User: The target is the bacterial ribosome hibernation promoting factor, with this sequence: MHLEVTGRNIDVTPRVEKRIRKLMSKLNKLLDDSASAHVILSTEKHRHRTEIIITWRDYQFTGIAETADLESSVSQAIEKIHRQTLKQKEKFTARRRSGRKAVSAESALAETEREVDEPRIIRTPRSAIKPLTPEEAALHLAETGEHFLVFHDAERDRVAVIYKRKDGHYGLIEP

The starting design is a 64-residue minibinder: MEELLEYLAQYNDEGAEEIYINAFRLYNIIEDDYEDDIISEEEFEEIVDEMYDQFFNFFELLQQ

Computed backbone of the complex, before any changes:
Amino acid sequence: MHLEVTGRNIDVTPRVEKRIRKLMSKLNKLLDDSASAHVILSTEKHRHRTEIIITWRDYQFTGIAETADLESSVSQAIEKIHRQTLKQKEKFTARRRSGRKAVSAESALAETEREVDEPRIIRTPRSAIKPLTPEEAALHLAETGEHFLVFHDAERDRVAVIYKRKDGHYGLIEP
Amino acid sequence: MEELLEYLAQYNDEGAEEIYINAFRLYNIIEDDYEDDIISEEEFEEIVDEMYDQFFNFFELLQQ
């Protein structure tokens, strides 16, 4: 993959460029060496914007993110492209196509179709999932000894991940 | 891991998107640790297996 990084009103540091190159290498598994990527970094006061345009064969993928932190805007723009690239590959329903899930998939589709004509107050809660605070999630993670825990954050009402950092503290991932 | 993310990407609802973002970010953190020799290949594979279990199960509960 050919990569070009351009800064507008910002100096592109070697650290930032290395981070971008590392994240873009993960897209290389989905694309080939003929792909071209242009990364445009810009700053306006306290807003950092990352725009990524990938051209691959006849396809073009675009990811744009604007956040208060440059590295966050880079990561978010790449996340959007990674998702677009996966959708383009069409193949993924490998687990759905395994045959072990075929009956379940058909039943789910039938249920959905039978309930279409009512205005749905969509599934109010994920009631099977017990919300936790980040502190409660950390206690559960410590008890299980696993590397991370996916949970519903009761304080933010969003899906989050808590994991054990190498330095012994807990890291929290929030969308 | 690509298979999990491809599976999640088929769904466009907000809950599936949140799960997708969390899975992608965690994987990047773990992959960075593996590339920097902070965790072994065996530990990396264990964490990836845990990701398949936890994120897939969480997603299935979300779909109820």

How does it sit on the target?

Model: All structures and binding outcomes here are computed predictions, not measurements. The binder has three helices. Helix 1 lies near the target's L86 and K89. Helix 2 runs between a helical face rich in basic residues, including K22, K26 and R83, and a sheet carrying V159, V161 and I173. Helix 3 covers the target's I129, F148 and V150.

User: Is E18Q an improvement or a regression?

Model: A predicted improvement, so it becomes the best design so far. In helix 2, Q18 keeps the glutamate's packing against the target's R158 and V159 and its hydrogen bond to the V159 backbone. It gives up the R158 salt bridge and the P175 contact, and binder R25 loses a hydrogen bond. These losses don't explain the gain, though a neutral amide may be easier to bury.

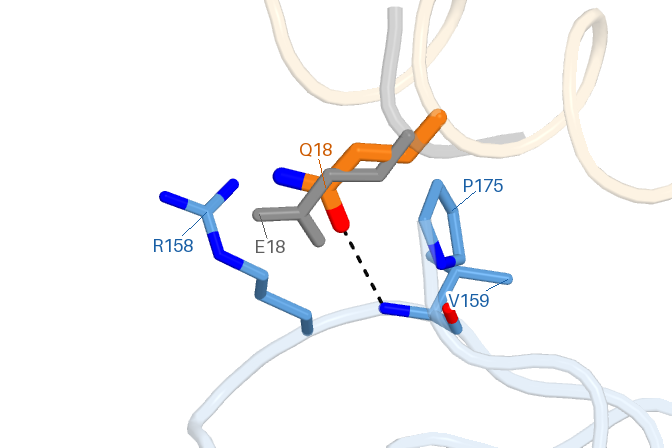
E18Q beside the target's R158, V159 and P175, with the old side chain gray, the new one orange and target residues blue. Each close-up shows one of several predicted models, with close polar atoms joined by dashes; the text goes by what most predictions agree on, which may be fewer bonds.

User: Is Y11F neutral as far as binding goes?

Model: Yes, it is predicted to be neutral, and Y11 stays. This binder loop residue hydrogen-bonds to the target's R83 through its backbone, which phenylalanine does equally well. The hydroxyl seems dispensable.

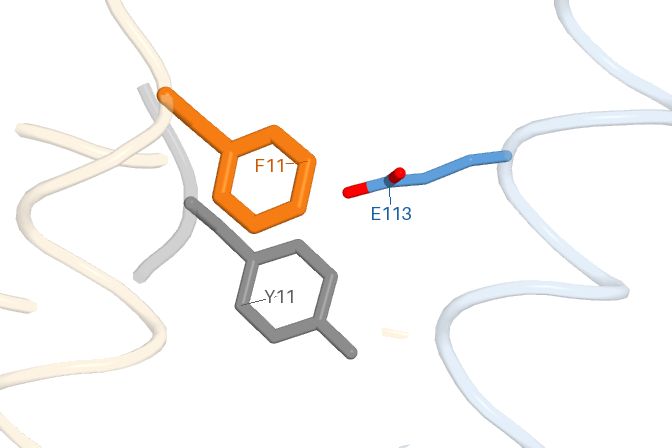
Y11F, shown with the target's E113.

User: Does L5V tighten or loosen the modelled complex?

Model: It loosens it, so L5 remains. This helix 1 leucine only grazes the target's H82 and L86, and valine does likewise while brushing L30. Although binder Y20 gains packing on H82, Y11 and N12 lose their hydrogen bonds to the target's R83 and K87, and R25 packs less against E79. The shorter, branched side chain may support the neighbouring loop less well.

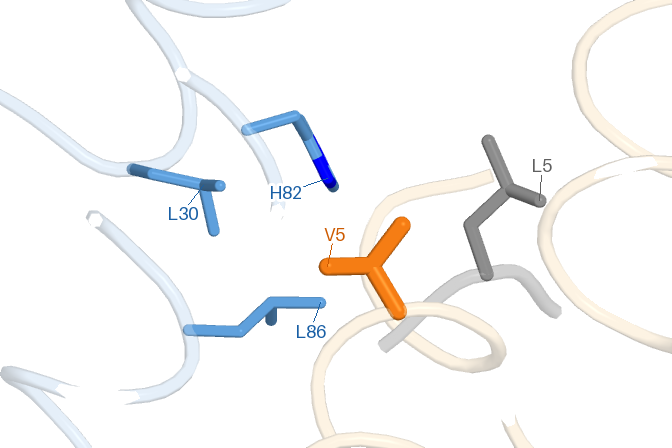
L5V near the target's L30, H82 and L86.

User: Does L26V favour binding or disfavour it?

Model: It strongly disfavours predicted binding and is dropped. From helix 2, L26 reaches a hydrophobic patch formed by the target's F148, Y163 and I173. With valine, no reliable pose emerges, so new contacts can't be described. Valine's shorter reach and poorer fit in helices are both plausible causes.

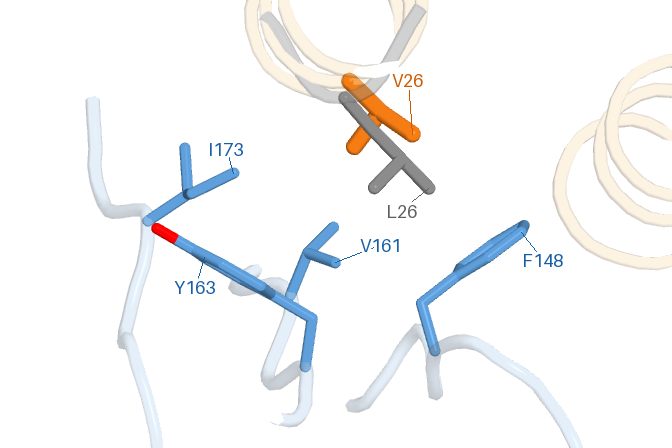
L26V among the target's F148, V161, Y163 and I173.

User: What's the verdict on F24H together with L61G?

Model: Much weaker predicted binding, and neither is kept. F24 in helix 2 rests against the target's E79 and H82, whereas histidine finds no consistent partner. L61 in helix 3 covers the target's A128 and I129, which glycine hardly reaches. The binder shifts, losing the Y11 and N12 hydrogen bonds and E17's packing on target R83, though R25 regains a hydrogen bond. Lost hydrophobic packing is a likely cause, but neither substitution can be singled out.

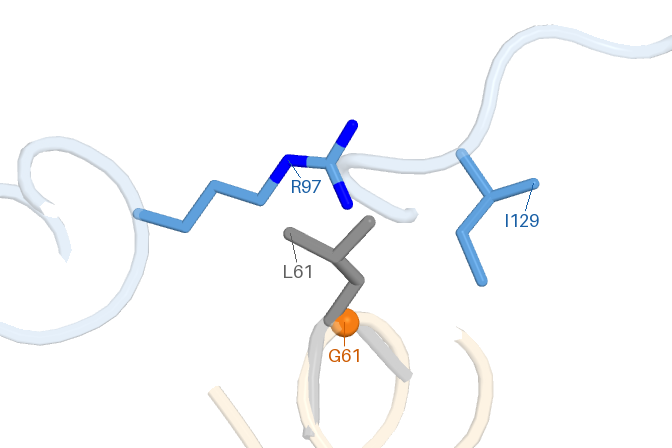
L61G with the target's R97 and I129, the old binder overlaid on the new pose.

User: Do E46Q and L62I together improve on the best design so far?

Model: They are predicted to perform on par with it, so it stands. Both lie in helix 3. Glutamine loses E46's faint contact with the target's H147, and isoleucine only skims I129, against which L62 packs. Both contacts appear peripheral.

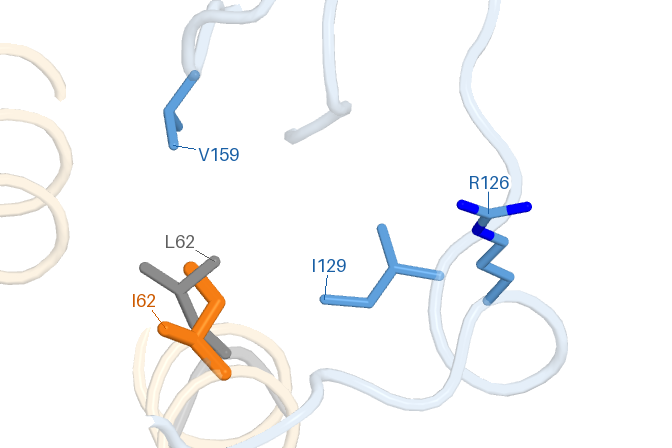
L62I near the target's R126, I129 and V159.

User: Is L62T on its own a neutral change?

Model: Yes, predicted binding is about the same, and L62 stays. Threonine also keeps only a glancing contact with the target's I129. Since even a small polar residue is tolerated, this packing probably contributes little.

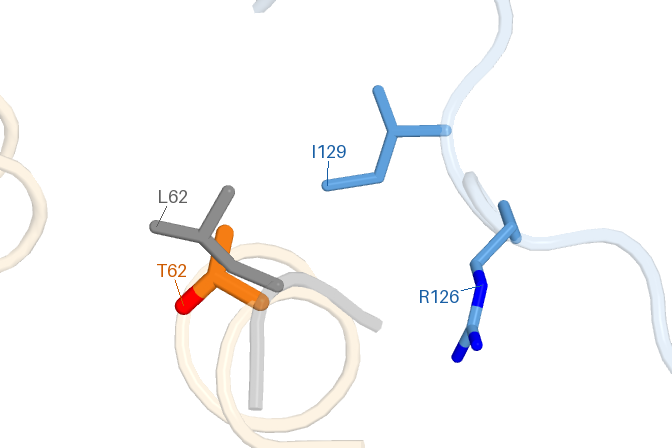
L62T beside the target's R126 and I129.

User: Does I47K tighten or loosen the complex?

Model: It loosens the modelled complex and is set aside. I47 in helix 3 lies against the target's H147 and F148, while lysine keeps only H147. Binder E50 gains packing on E146, but F55 loses F148, and I39 and E43 lose the target's K166. A positive charge seems a poor replacement for a nonpolar group beside the F148 ring.

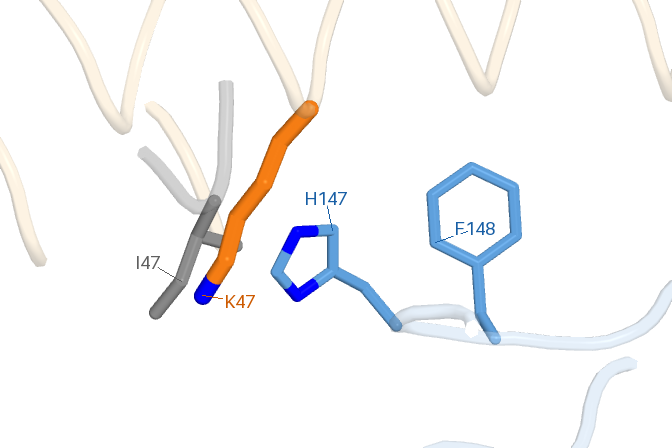
I47K against the target's H147 and F148.

User: Does L5D favour binding or disfavour it?

Model: The prediction strongly disfavours it, so leucine stays. Aspartate packs on the target's L86, which leucine only grazes, but the whole binder shifts. The Y11 and N12 hydrogen bonds disappear, as with valine, along with E17's packing on target R83. A short, charged side chain probably suits this partly hydrophobic spot poorly.

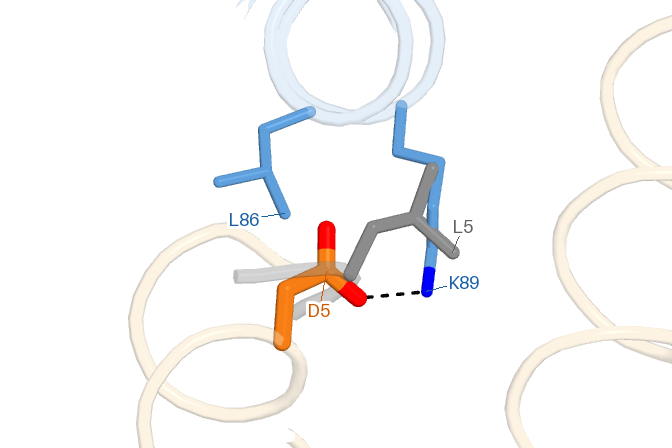
L5D near the target's L86 and K89, the old binder overlaid on the new pose.

User: What's the binding verdict on I47V?

Model: No real predicted change, and I47 is retained. Unlike lysine, valine preserves packing on both H147 and F148 of the target. That suggests nonpolar character matters more here than isoleucine's extra carbon.

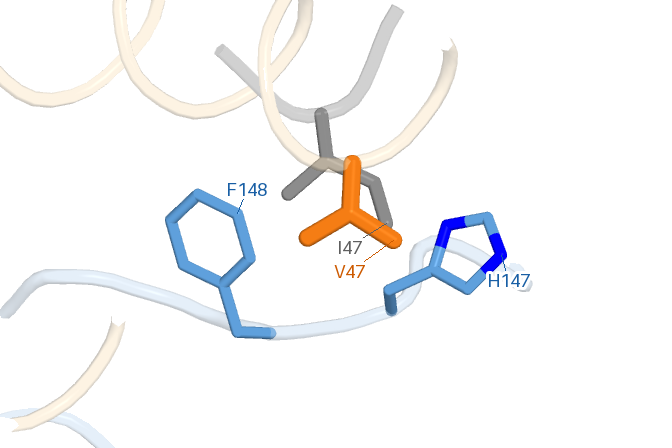
I47V against the target's H147 and F148.

User: Is Y11N with N22D an improvement or a regression?

Model: A predicted regression, so both are discarded. N11 keeps the loop's backbone hydrogen bond to the target's R83. In helix 2, N22 hydrogen-bonds to the target's V159 backbone and packs on V159, A160, V161 and P175. Aspartate loses that bond and contacts V161, I173 and P175, while binder Q18 and R25 pick up contacts nearby. Aspartate lacks the amide's hydrogen-bond donor, which could explain the decline, but losing the Y11 ring may also matter.

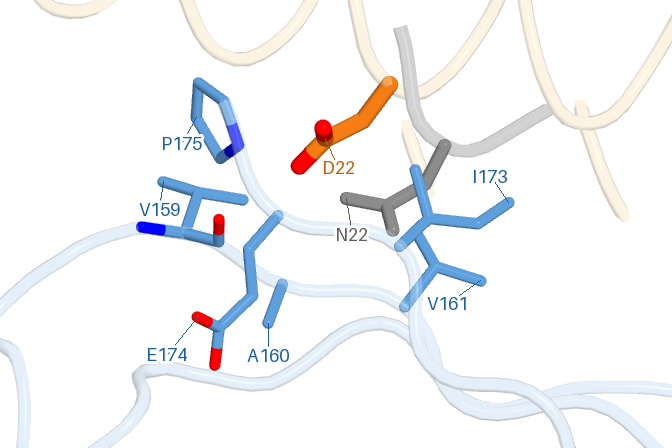
N22D among the target's V159, A160, V161, I173, E174 and P175.

User: Is L5F with R25E neutral for binding?

Model: No, the pair is predicted to be beneficial, and this candidate becomes the best design so far. F5 packs against the target's H82, which leucine only brushes. In helix 2, E25 gives up arginine's salt bridge with the target's E79, keeps I173 and adds P175. Binder Y20 trades L86 for E79, and I21 settles against Q76 and E79. The larger ring may fill space better, or removing arginine may let helix 2 reseat, but their contributions can't be separated.

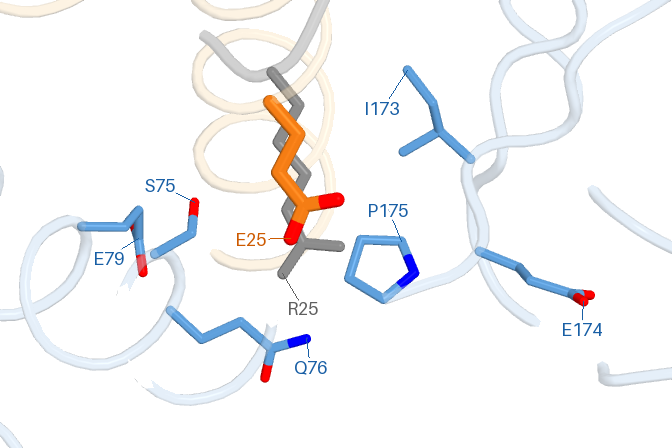
R25E with the target's S75, Q76, E79, I173, E174 and P175.

User: Do Q18G and F58W together tighten or loosen the complex?

Model: They loosen the modelled complex greatly, and neither carries forward. Glycine loses Q18's packing and hydrogen bond at the target's R158 and V159, merely skimming P175. In helix 3, W58 keeps phenylalanine's contacts with the target's I129, V150, F151, H152 and V159, adding a hydrogen bond to the V150 backbone. Binder Q54 gains packing, but E14, Y20 and N22 each lose an interaction. Glycine, which also destabilises helices, is the more obvious suspect, though tryptophan's bulk can't be cleared.

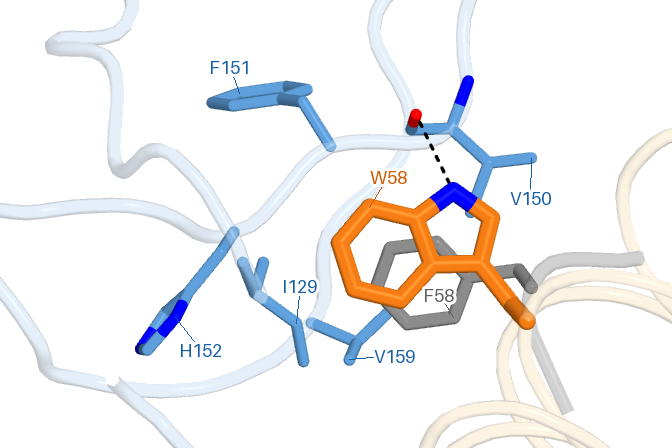
F58W among the target's I129, V150, F151, H152 and V159.

User: Does E6K favour binding or disfavour it?

Model: Neither, by the prediction, so E6 remains. Glutamate and lysine both lean on the target's L86 from helix 1. Their carbon chains probably supply that contact, leaving the charge of little consequence.

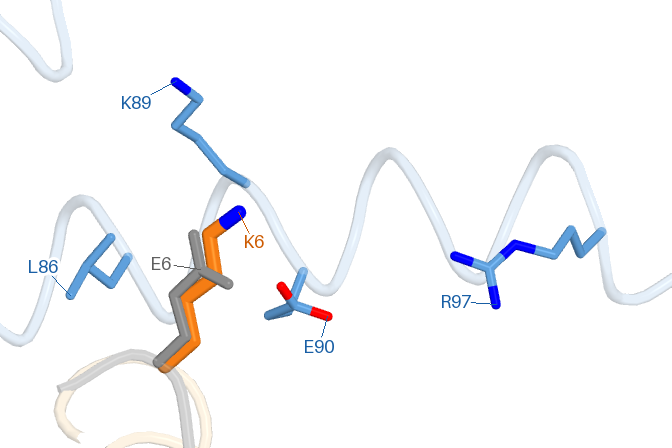
E6K near the target's L86, K89, E90 and R97.

User: What's the verdict on E50F?

Model: Far weaker predicted binding, so E50 stays. Despite lying near the target's like-charged E146, this helix 3 glutamate packs along E146, H147 and F148 and hydrogen-bonds to both the backbone and side chain of H147. With phenylalanine, no trustworthy pose is found. The ring can't make those bonds, which probably help anchor the helix.

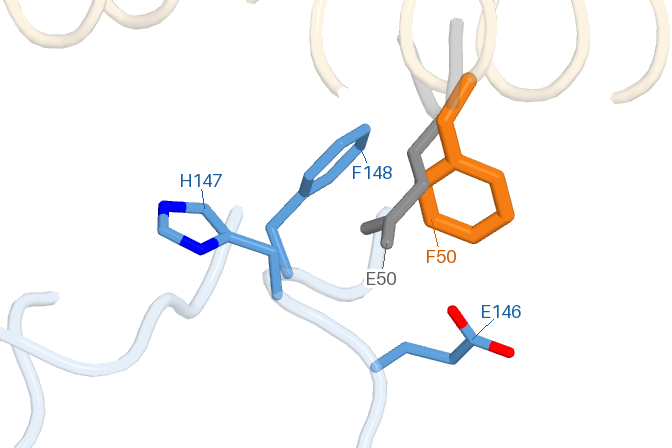
E50F beside the target's E146, H147 and F148.

User: Is Y27E an improvement or a regression?

Model: A large predicted improvement, and it is kept. Y27 in helix 2 has no lasting target contact, whereas glutamate forms a salt bridge with the target's K26. Binder F24 also gains packing on K26, Y20 packs on H82, and N28 hydrogen-bonds to S75, while E25 lets go of P175. The added negative charge plausibly draws the helix onto this basic face.

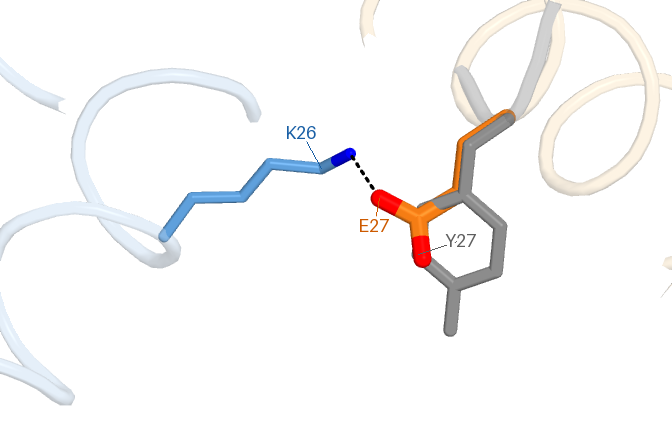
Y27E beside the target's K26.

User: Which design is best overall?

Model: The one carrying L5F, E18Q, R25E and Y27E, which is predicted to bind far better than the start, with a confidently modelled interface: MEELFEYLAQYNDEGAEQIYINAFELENIIEDDYEDDIISEEEFEEIVDEMYDQFFNFFELLQQ

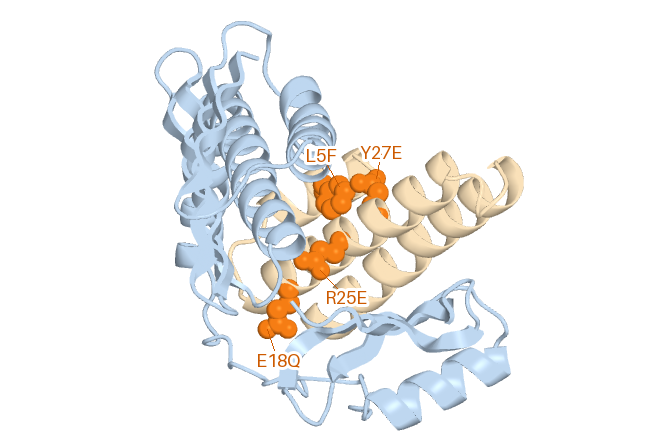
The whole final complex, with the target pale blue, the binder pale orange and the side chains that differ from the start as orange spheres.

User: What does this target want from a binder?

Model: The predictions favour acidic residues facing its basic helix, notably glutamate at binder position 27 beside target K26. Against the sheet, they favour leucine at 26, a nonpolar residue such as isoleucine or valine at 47, and glutamate at 50 to hydrogen-bond with target H147. Glutamine is preferred to glutamate at 18, near the target's V159 backbone.

Position 5 seems to suit a large hydrophobic residue, although phenylalanine is only seen alongside E25. Likewise, the case for keeping N22, F24, F58 and L61 rests on paired substitutions. Positions 6, 46 and 62 look tolerant, and position 11 needs no hydroxyl.

The predictions argue against valine or aspartate at 5, valine at 26, lysine at 47 and phenylalanine at 50, and, less certainly, against glycine at 18 or 61.